Mutating a minibinder against a proteasome assembly chaperone

The target was a proteasome assembly chaperone family protein from a Thorarchaeota archaeon.

Target sequence: MEDINDFEMTSSRGPIKFRVMHLENGLVVFISGGSGFRLGPTVVSIPASQYRSSPTSTGLLGSEPDSIMVRIMAERIAAWTNRACMVVATVNDLDRELTMEILNALRDHLLT

Starting binder sequence: SDKELEHMIEFIPVFFGQDADDFRNVVQEVRAKNPDLSNEQTKKALRRLAREMPDDATLEDLREKLMKVAEEELQ

Structure prediction before any mutation:
Amino acid sequence: MEDINDFEMTSSRGPIKFRVMHLENGLVVFISGGSGFRLGPTVVSIPASQYRSSPTSTGLLGSEPDSIMVRIMAERIAAWTNRACMVVATVNDLDRELTMEILNALRDHLLT
Amino acid sequence: SDKELEHMIEFIPVFFGQDADDFRNVVQEVRAKNPDLSNEQTKKALRRLAREMPDDATLEDLREKLMKVAEEELQ
């Protein structure tokens, strides 16, 4: 498995690009609706454990509405992989429908 | 099999803070009451549910809305 995996999807709102970087202790997922990857709304999540019944996440950069969907994505990826996950998402109008499309693509990529 | 449908049933309850098994039971209940629903019609109903419901929707709110949208899909 390569340490960095790029892929794309066609969403209902146009193309979305992904860059998944595997680290020794977790992963970083860049998600872009633009021509390249940019810094932007960022959330780091660690999965739930026997000592915490819920996931823990911290948001960086970005407004509250956009951060909510990015937080959900980071928490789901962390749960799926049982690894710490940082998500950096620069996607306009990130709502529940687009978040589901993105999560479908990421689940297929990460778990197959 | 329809992996997208399975994923939507898994993801949608997260948006509303609802238990995944409880929501799966809701979808099964709606499909049992509307046996002519295809997987594609079910996915369309679920997308509409995710688009239209407020953040504080209860499981019962989701059930009522999904039943309504499912019936509309069959008309």

Every structure and every verdict on binding came from prediction, not measurement.

Round 1 tried A50W, which was predicted to destabilize the complex severely. Ala50, in the binder's third helix, had rested against target Met100 while its backbone hydrogen-bonded to target Arg96. The mutant could not be placed reliably, probably because an indole ring needs far more room than a methyl group.

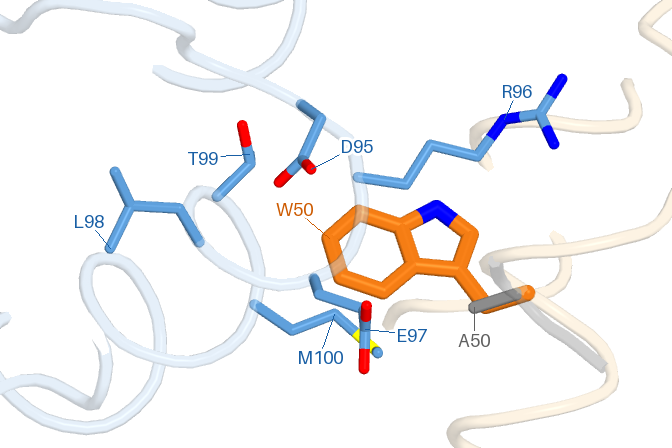
A50W laid onto the parent's pose near target Arg96 and Met100, with the old side chain gray, the new one orange and target residues blue. Here and below, any dashes link polar atoms that lie close in one sampled model; the discussion ignores those that don't recur across predictions.

In round 2, F11N+R47Q was computed to be highly unfavorable. Phe11, in the binder's first helix, had lain against target Trp80, Met100, Leu103 and Asn104, whereas binder Arg47 only grazed target Glu97. No dependable binding mode remained. A small polar amide facing that largely hydrophobic patch was the likelier cause, although the mutations were not separated.

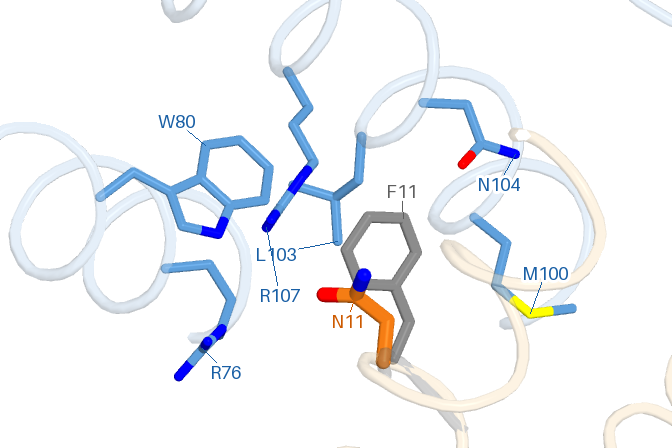
F11N overlaid on the parent's pose beside target Trp80, Met100 and Leu103.

Round 3 brought A50P+R51H, predicted to be very harmful. Binder Arg51 had formed a salt bridge with target Glu97, next to the backbone bond from binder Ala50 to target Arg96. The mutant's placement was uncertain. Proline may have distorted the helix, and the shorter, mostly neutral histidine may have failed to keep the ion pair.

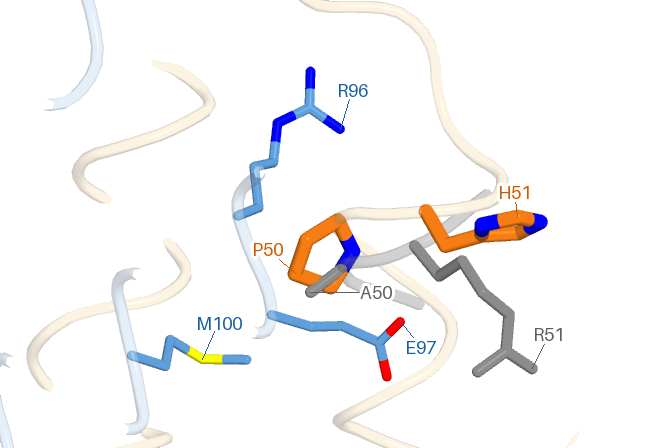
A50P+R51H overlaid on the parent's pose near target Arg96, Glu97 and Met100.

F15N, in round 4, was predicted to destabilize the complex greatly. From the first helix, binder Phe15 had nestled among target Met69, Ile72, Arg96, Thr99 and Met100. Asparagine presumably could not fill this mostly nonpolar pocket, and no convincing arrangement of the chains emerged.

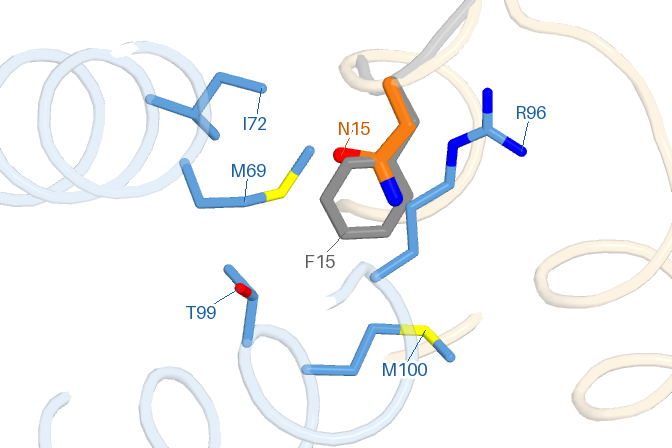
F15N in the parent's pose among target Met69, Ile72, Arg96, Thr99 and Met100.

For round 5, E4R+F11Q was computed to be strongly unfavorable. The charge reversal affected binder Glu4, which had merely brushed target Asn104, while glutamine replaced the ring that had covered target Trp80, Met100 and Leu103. The binding mode became unclear, and this round alone could not assign the blame.

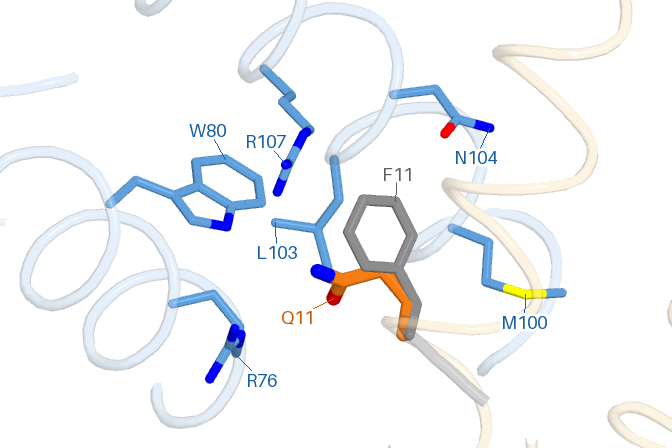
F11Q superimposed on the parent's pose near target Trp80, Met100 and Leu103.

Round 6 tested P54I, and it was predicted to be harmful. Pro54, in a binder loop, had made only glancing contact with target Arg96, so its contacts did not explain why the mutant lacked a reliable placement. Its rigid ring may have positioned binder Met53 and Asp55, which held that arginine through a backbone hydrogen bond and a salt bridge, respectively.

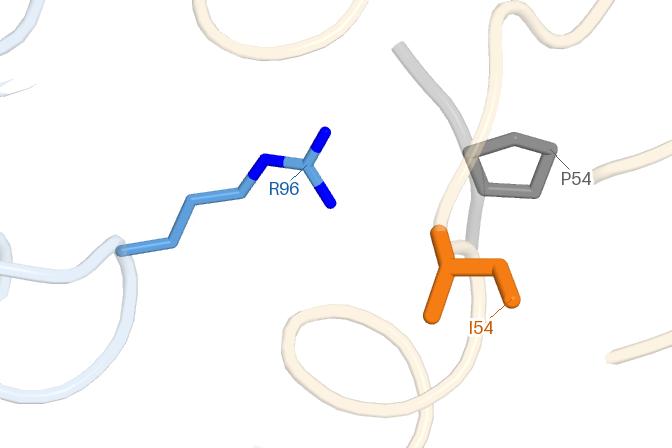
P54I laid onto the parent's pose beside target Arg96.

The pair in round 7, H7R+F15W, was predicted to destabilize the complex markedly. Binder His7 had hydrogen-bonded to target Asn104 and Arg107, and the mutant's contacts were uncertain. The new arginine might have repelled target Arg107, or tryptophan might have overfilled the pocket that had housed binder Phe15.

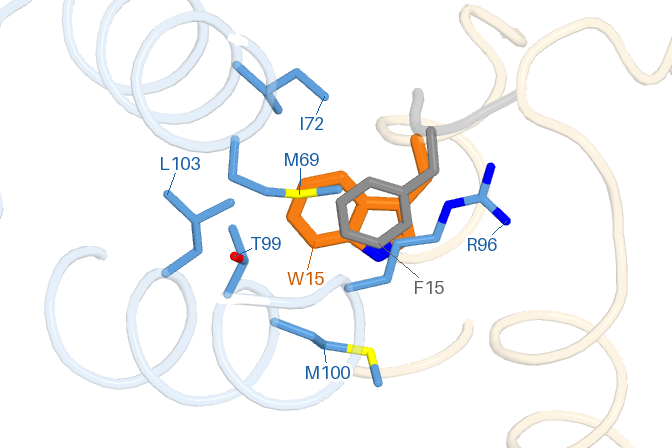
F15W among target Met69, Ile72, Arg96, Met100 and Leu103.

Round 8 combined F15L+R47K and was computed to be very unfavorable, leaving no trustworthy pose. Lysine preserved the charge at binder position 47, at the fringe of target Glu97. Suspicion therefore fell on leucine, which lacked the broad ring that had met target Met69 and Ile72, though neither mutation was tested alone.

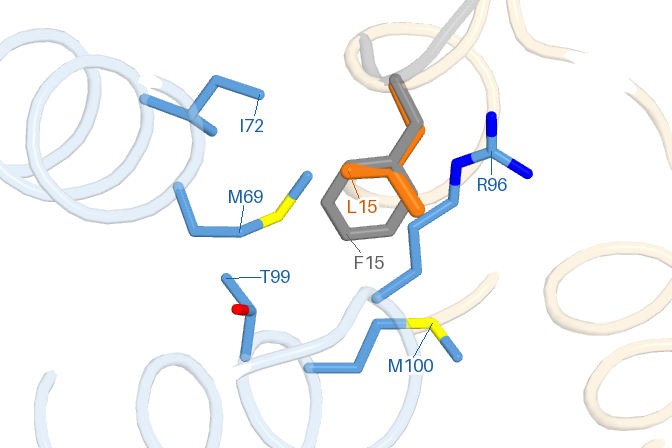
F15L set in the parent's pose near target Met69, Ile72 and Met100.

E4S followed in round 9 and was predicted to be harmless, but no improvement. Binder Glu4 had scarcely reached target Asn104, and serine made no lasting contact, so there seemed little to lose. The starting design remained the parent.

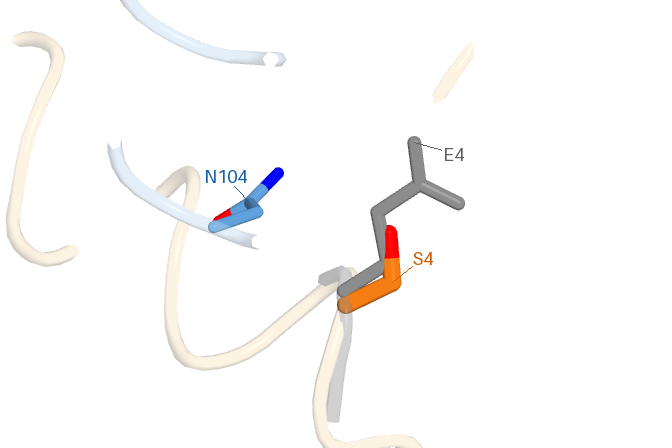
E4S near target Asn104.

In round 10, E10D was predicted to destabilize the complex. Binder Glu10 had formed salt bridges with target Arg76 and Arg107 and a hydrogen bond with target Trp80. Aspartate kept the charge but was one methylene shorter, and the mutant's doubtful placement suggested that reach mattered too.

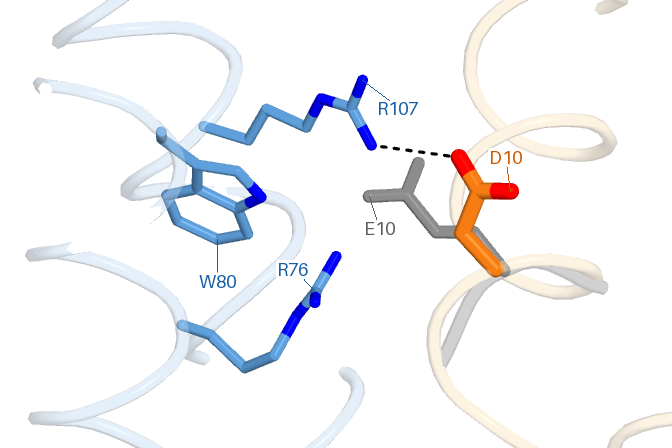
E10D with target Arg76, Trp80 and Arg107.

Round 11 introduced R51Y, computed to be strongly unfavorable. Neutral tyrosine could not reproduce the salt bridge from binder Arg51 to target Glu97, and the chains found no well-defined fit. This single mutation suggested that losing the arginine could also have contributed in round 3.

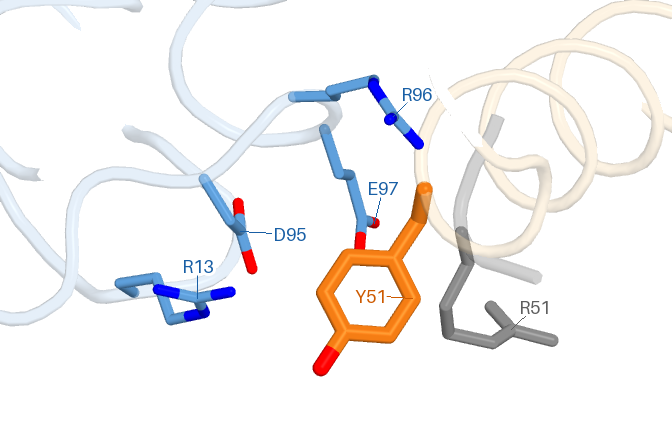
R51Y near target Arg13, Asp95, Arg96 and Glu97.

Tested alone in round 12, F11Q was predicted to be very harmful. The packing of binder Phe11 against target Trp80, Met100 and Leu103 again gave way to an uncertain pose. This mutation was enough to account for round 5, and implied that the patch needed a nonpolar partner.

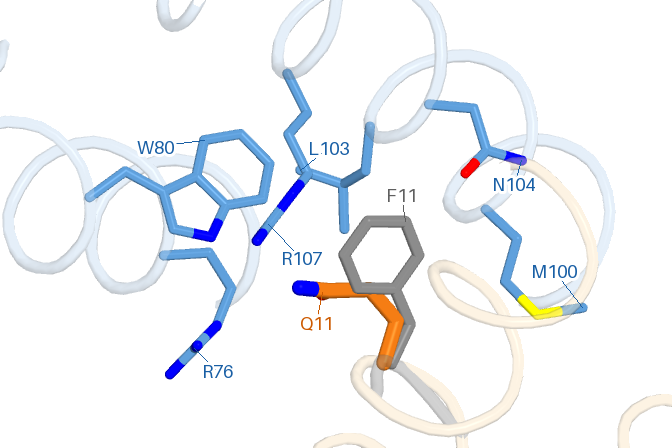
F11Q laid onto the parent's pose beside target Trp80, Met100, Leu103 and Asn104.

Round 13 tried M8Y, which was predicted to stabilize the complex greatly. Like the methionine before it, Tyr8 in the binder's first helix leaned on target Met100. Elsewhere, binder Glu4 settled against target Asn104 and binder Arg47 gained packing and a salt bridge with target Glu97, although binder His7 lost its hydrogen bond to target Arg107. Aromatic rings pair well with methionine, and this one may have seated both helices better. The mutant became the parent.

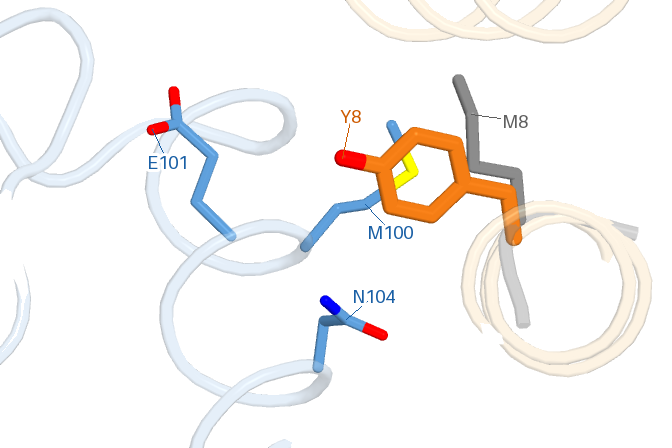
M8Y beside target Met100, Glu101 and Asn104.

In round 14, H7L was computed to be unfavorable. Binder His7 had hydrogen-bonded to target Asn104 and touched Arg107, whereas leucine lay against target Trp80, Leu103, Asn104 and Arg107. Meanwhile, binder Phe11 exchanged target Met100 and Asn104 for Arg76, and binder Val14 lost touch with that arginine. The missing hydrogen bond and disturbed neighbors apparently outweighed the new packing, and the parent was kept.

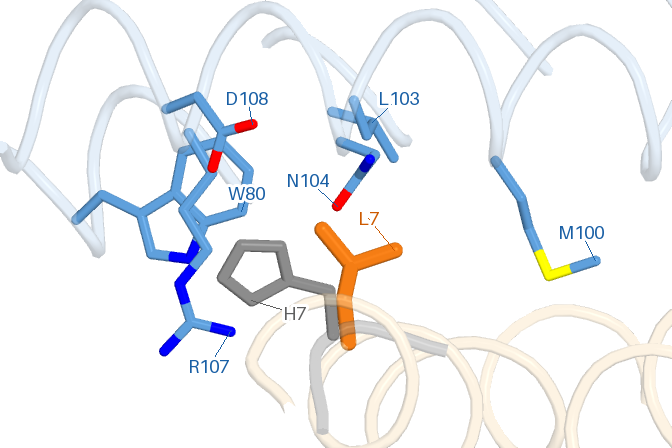
H7L near target Trp80, Leu103, Asn104 and Arg107.

F11M, in round 15, was predicted to be helpful. Binder Met11 kept the ring's contacts with target Met100 and Leu103, gave up Trp80 and Asn104, and reached Arg76. Binder His7 traded its earlier hydrogen bond to target Asn104 and contact with Arg107 for packing against target Trp80 and Leu103 and a bond to the Met100 backbone. Unlike the amides tried here, methionine stayed hydrophobic, and its flexibility may have made room for the histidine. The mutation was carried forward.

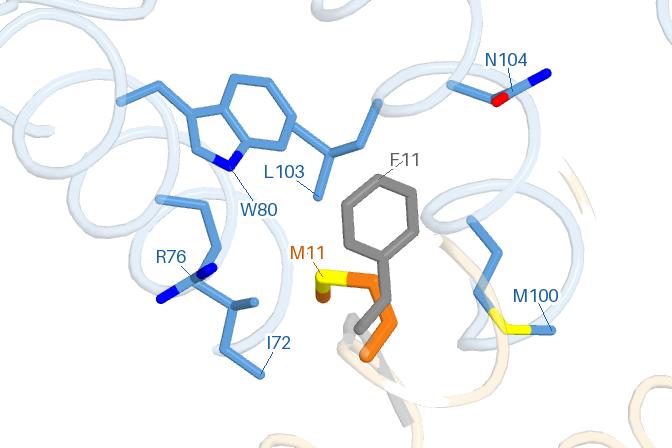
F11M among target Arg76, Trp80, Met100 and Leu103.

Round 16 tested F15Y, predicted to destabilize the complex severely. Binder Tyr15 still touched target Ile72, Arg96, Thr99 and Met100 and gained hydrogen bonds to the target backbone at Arg96 and Met100, but it lost target Met69. Those bonds probably did not repay the cost of burying a hydroxyl in a snug pocket. Phenylalanine stayed.

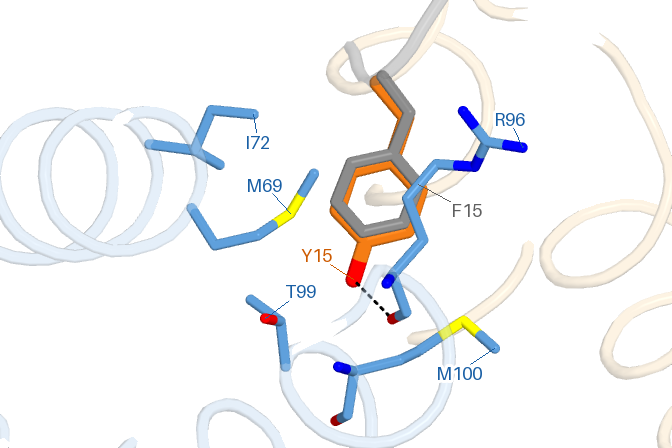
F15Y with target Met69, Ile72, Arg96, Thr99 and Met100.

For round 17, K3R+H7L was computed to be favorable. Binder Lys3 had only skimmed target Asn104, whereas Arg3 formed a salt bridge with target Asp108. Binder Leu7 retained the histidine's packing against target Trp80, Leu103 and Asn104 without its hydrogen bonds to the target backbone, and binder Ala50 lost contact with target Met100. The new salt bridge may have offset a leucine penalty like that in round 14, or binder Met11 may have made leucine a better fit. Neither mutation could be credited alone, and both entered the parent.

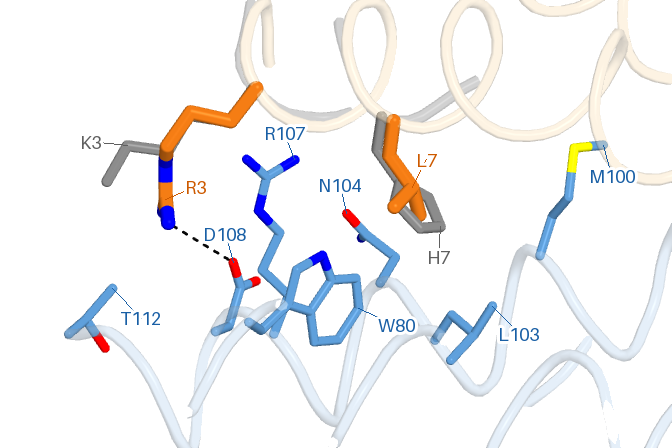
K3R+H7L near target Trp80, Leu103, Asn104 and Asp108.

L7Y, in round 18, was predicted to be very harmful. Binder Tyr7 kept the leucine's partners and added target Met100 and Arg107, but binder Val14 parted from target Ile72. The larger ring may have levered the helix away farther along, so wider local contact did not mean a better fit.

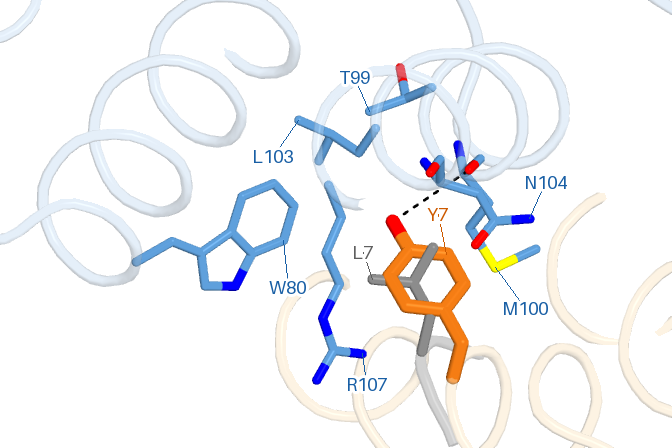
L7Y among target Trp80, Met100, Leu103, Asn104 and Arg107.

The best design was therefore the parent from round 17, carrying K3R+H7L+M8Y+F11M, a combination predicted to stabilize the complex greatly relative to the start.

Final binder sequence: SDRELELYIEMIPVFFGQDADDFRNVVQEVRAKNPDLSNEQTKKALRRLAREMPDDATLEDLREKLMKVAEEELQ

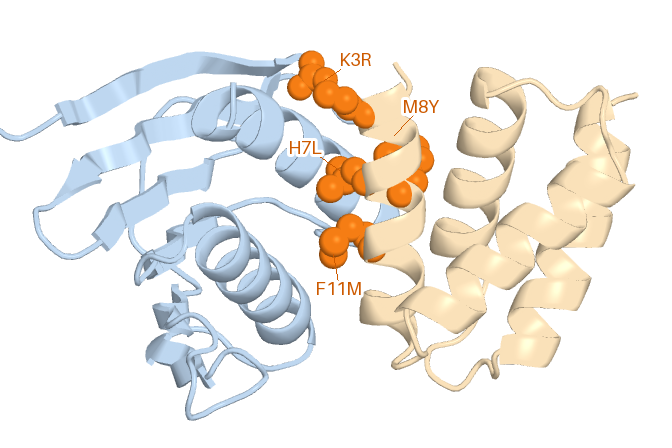
The whole final complex, with the target pale blue, the binder pale orange and the side chains changed by K3R+H7L+M8Y+F11M as orange spheres.

Overall, the predictions favored a binder whose first helix laid closely fitted, largely nonpolar side chains over the target surface around Met100. That meant phenylalanine at position 15 beside target Met69 and Ile72, tyrosine at 8 against target Met100, and a hydrophobic residue at 11, preferably methionine. Leucine at 7 suited target Trp80 and Leu103 in the company of binder Met11 and Arg3.

Around this core, the favored design paired opposite charges: binder Arg3 with target Asp108, binder Glu10 with target Arg76, binder Arg47 with target Glu97 and Glu101, binder Arg51 with target Glu97, and binder Asp55 with target Arg96. The predictions also favored keeping a small alanine at binder position 50 and proline at 54, near the backbone that held target Arg96. They argued against polar amides at binder positions 11 and 15, a shortened acid at 10, great bulk at 50, and tyrosine at 7, 15 or 51.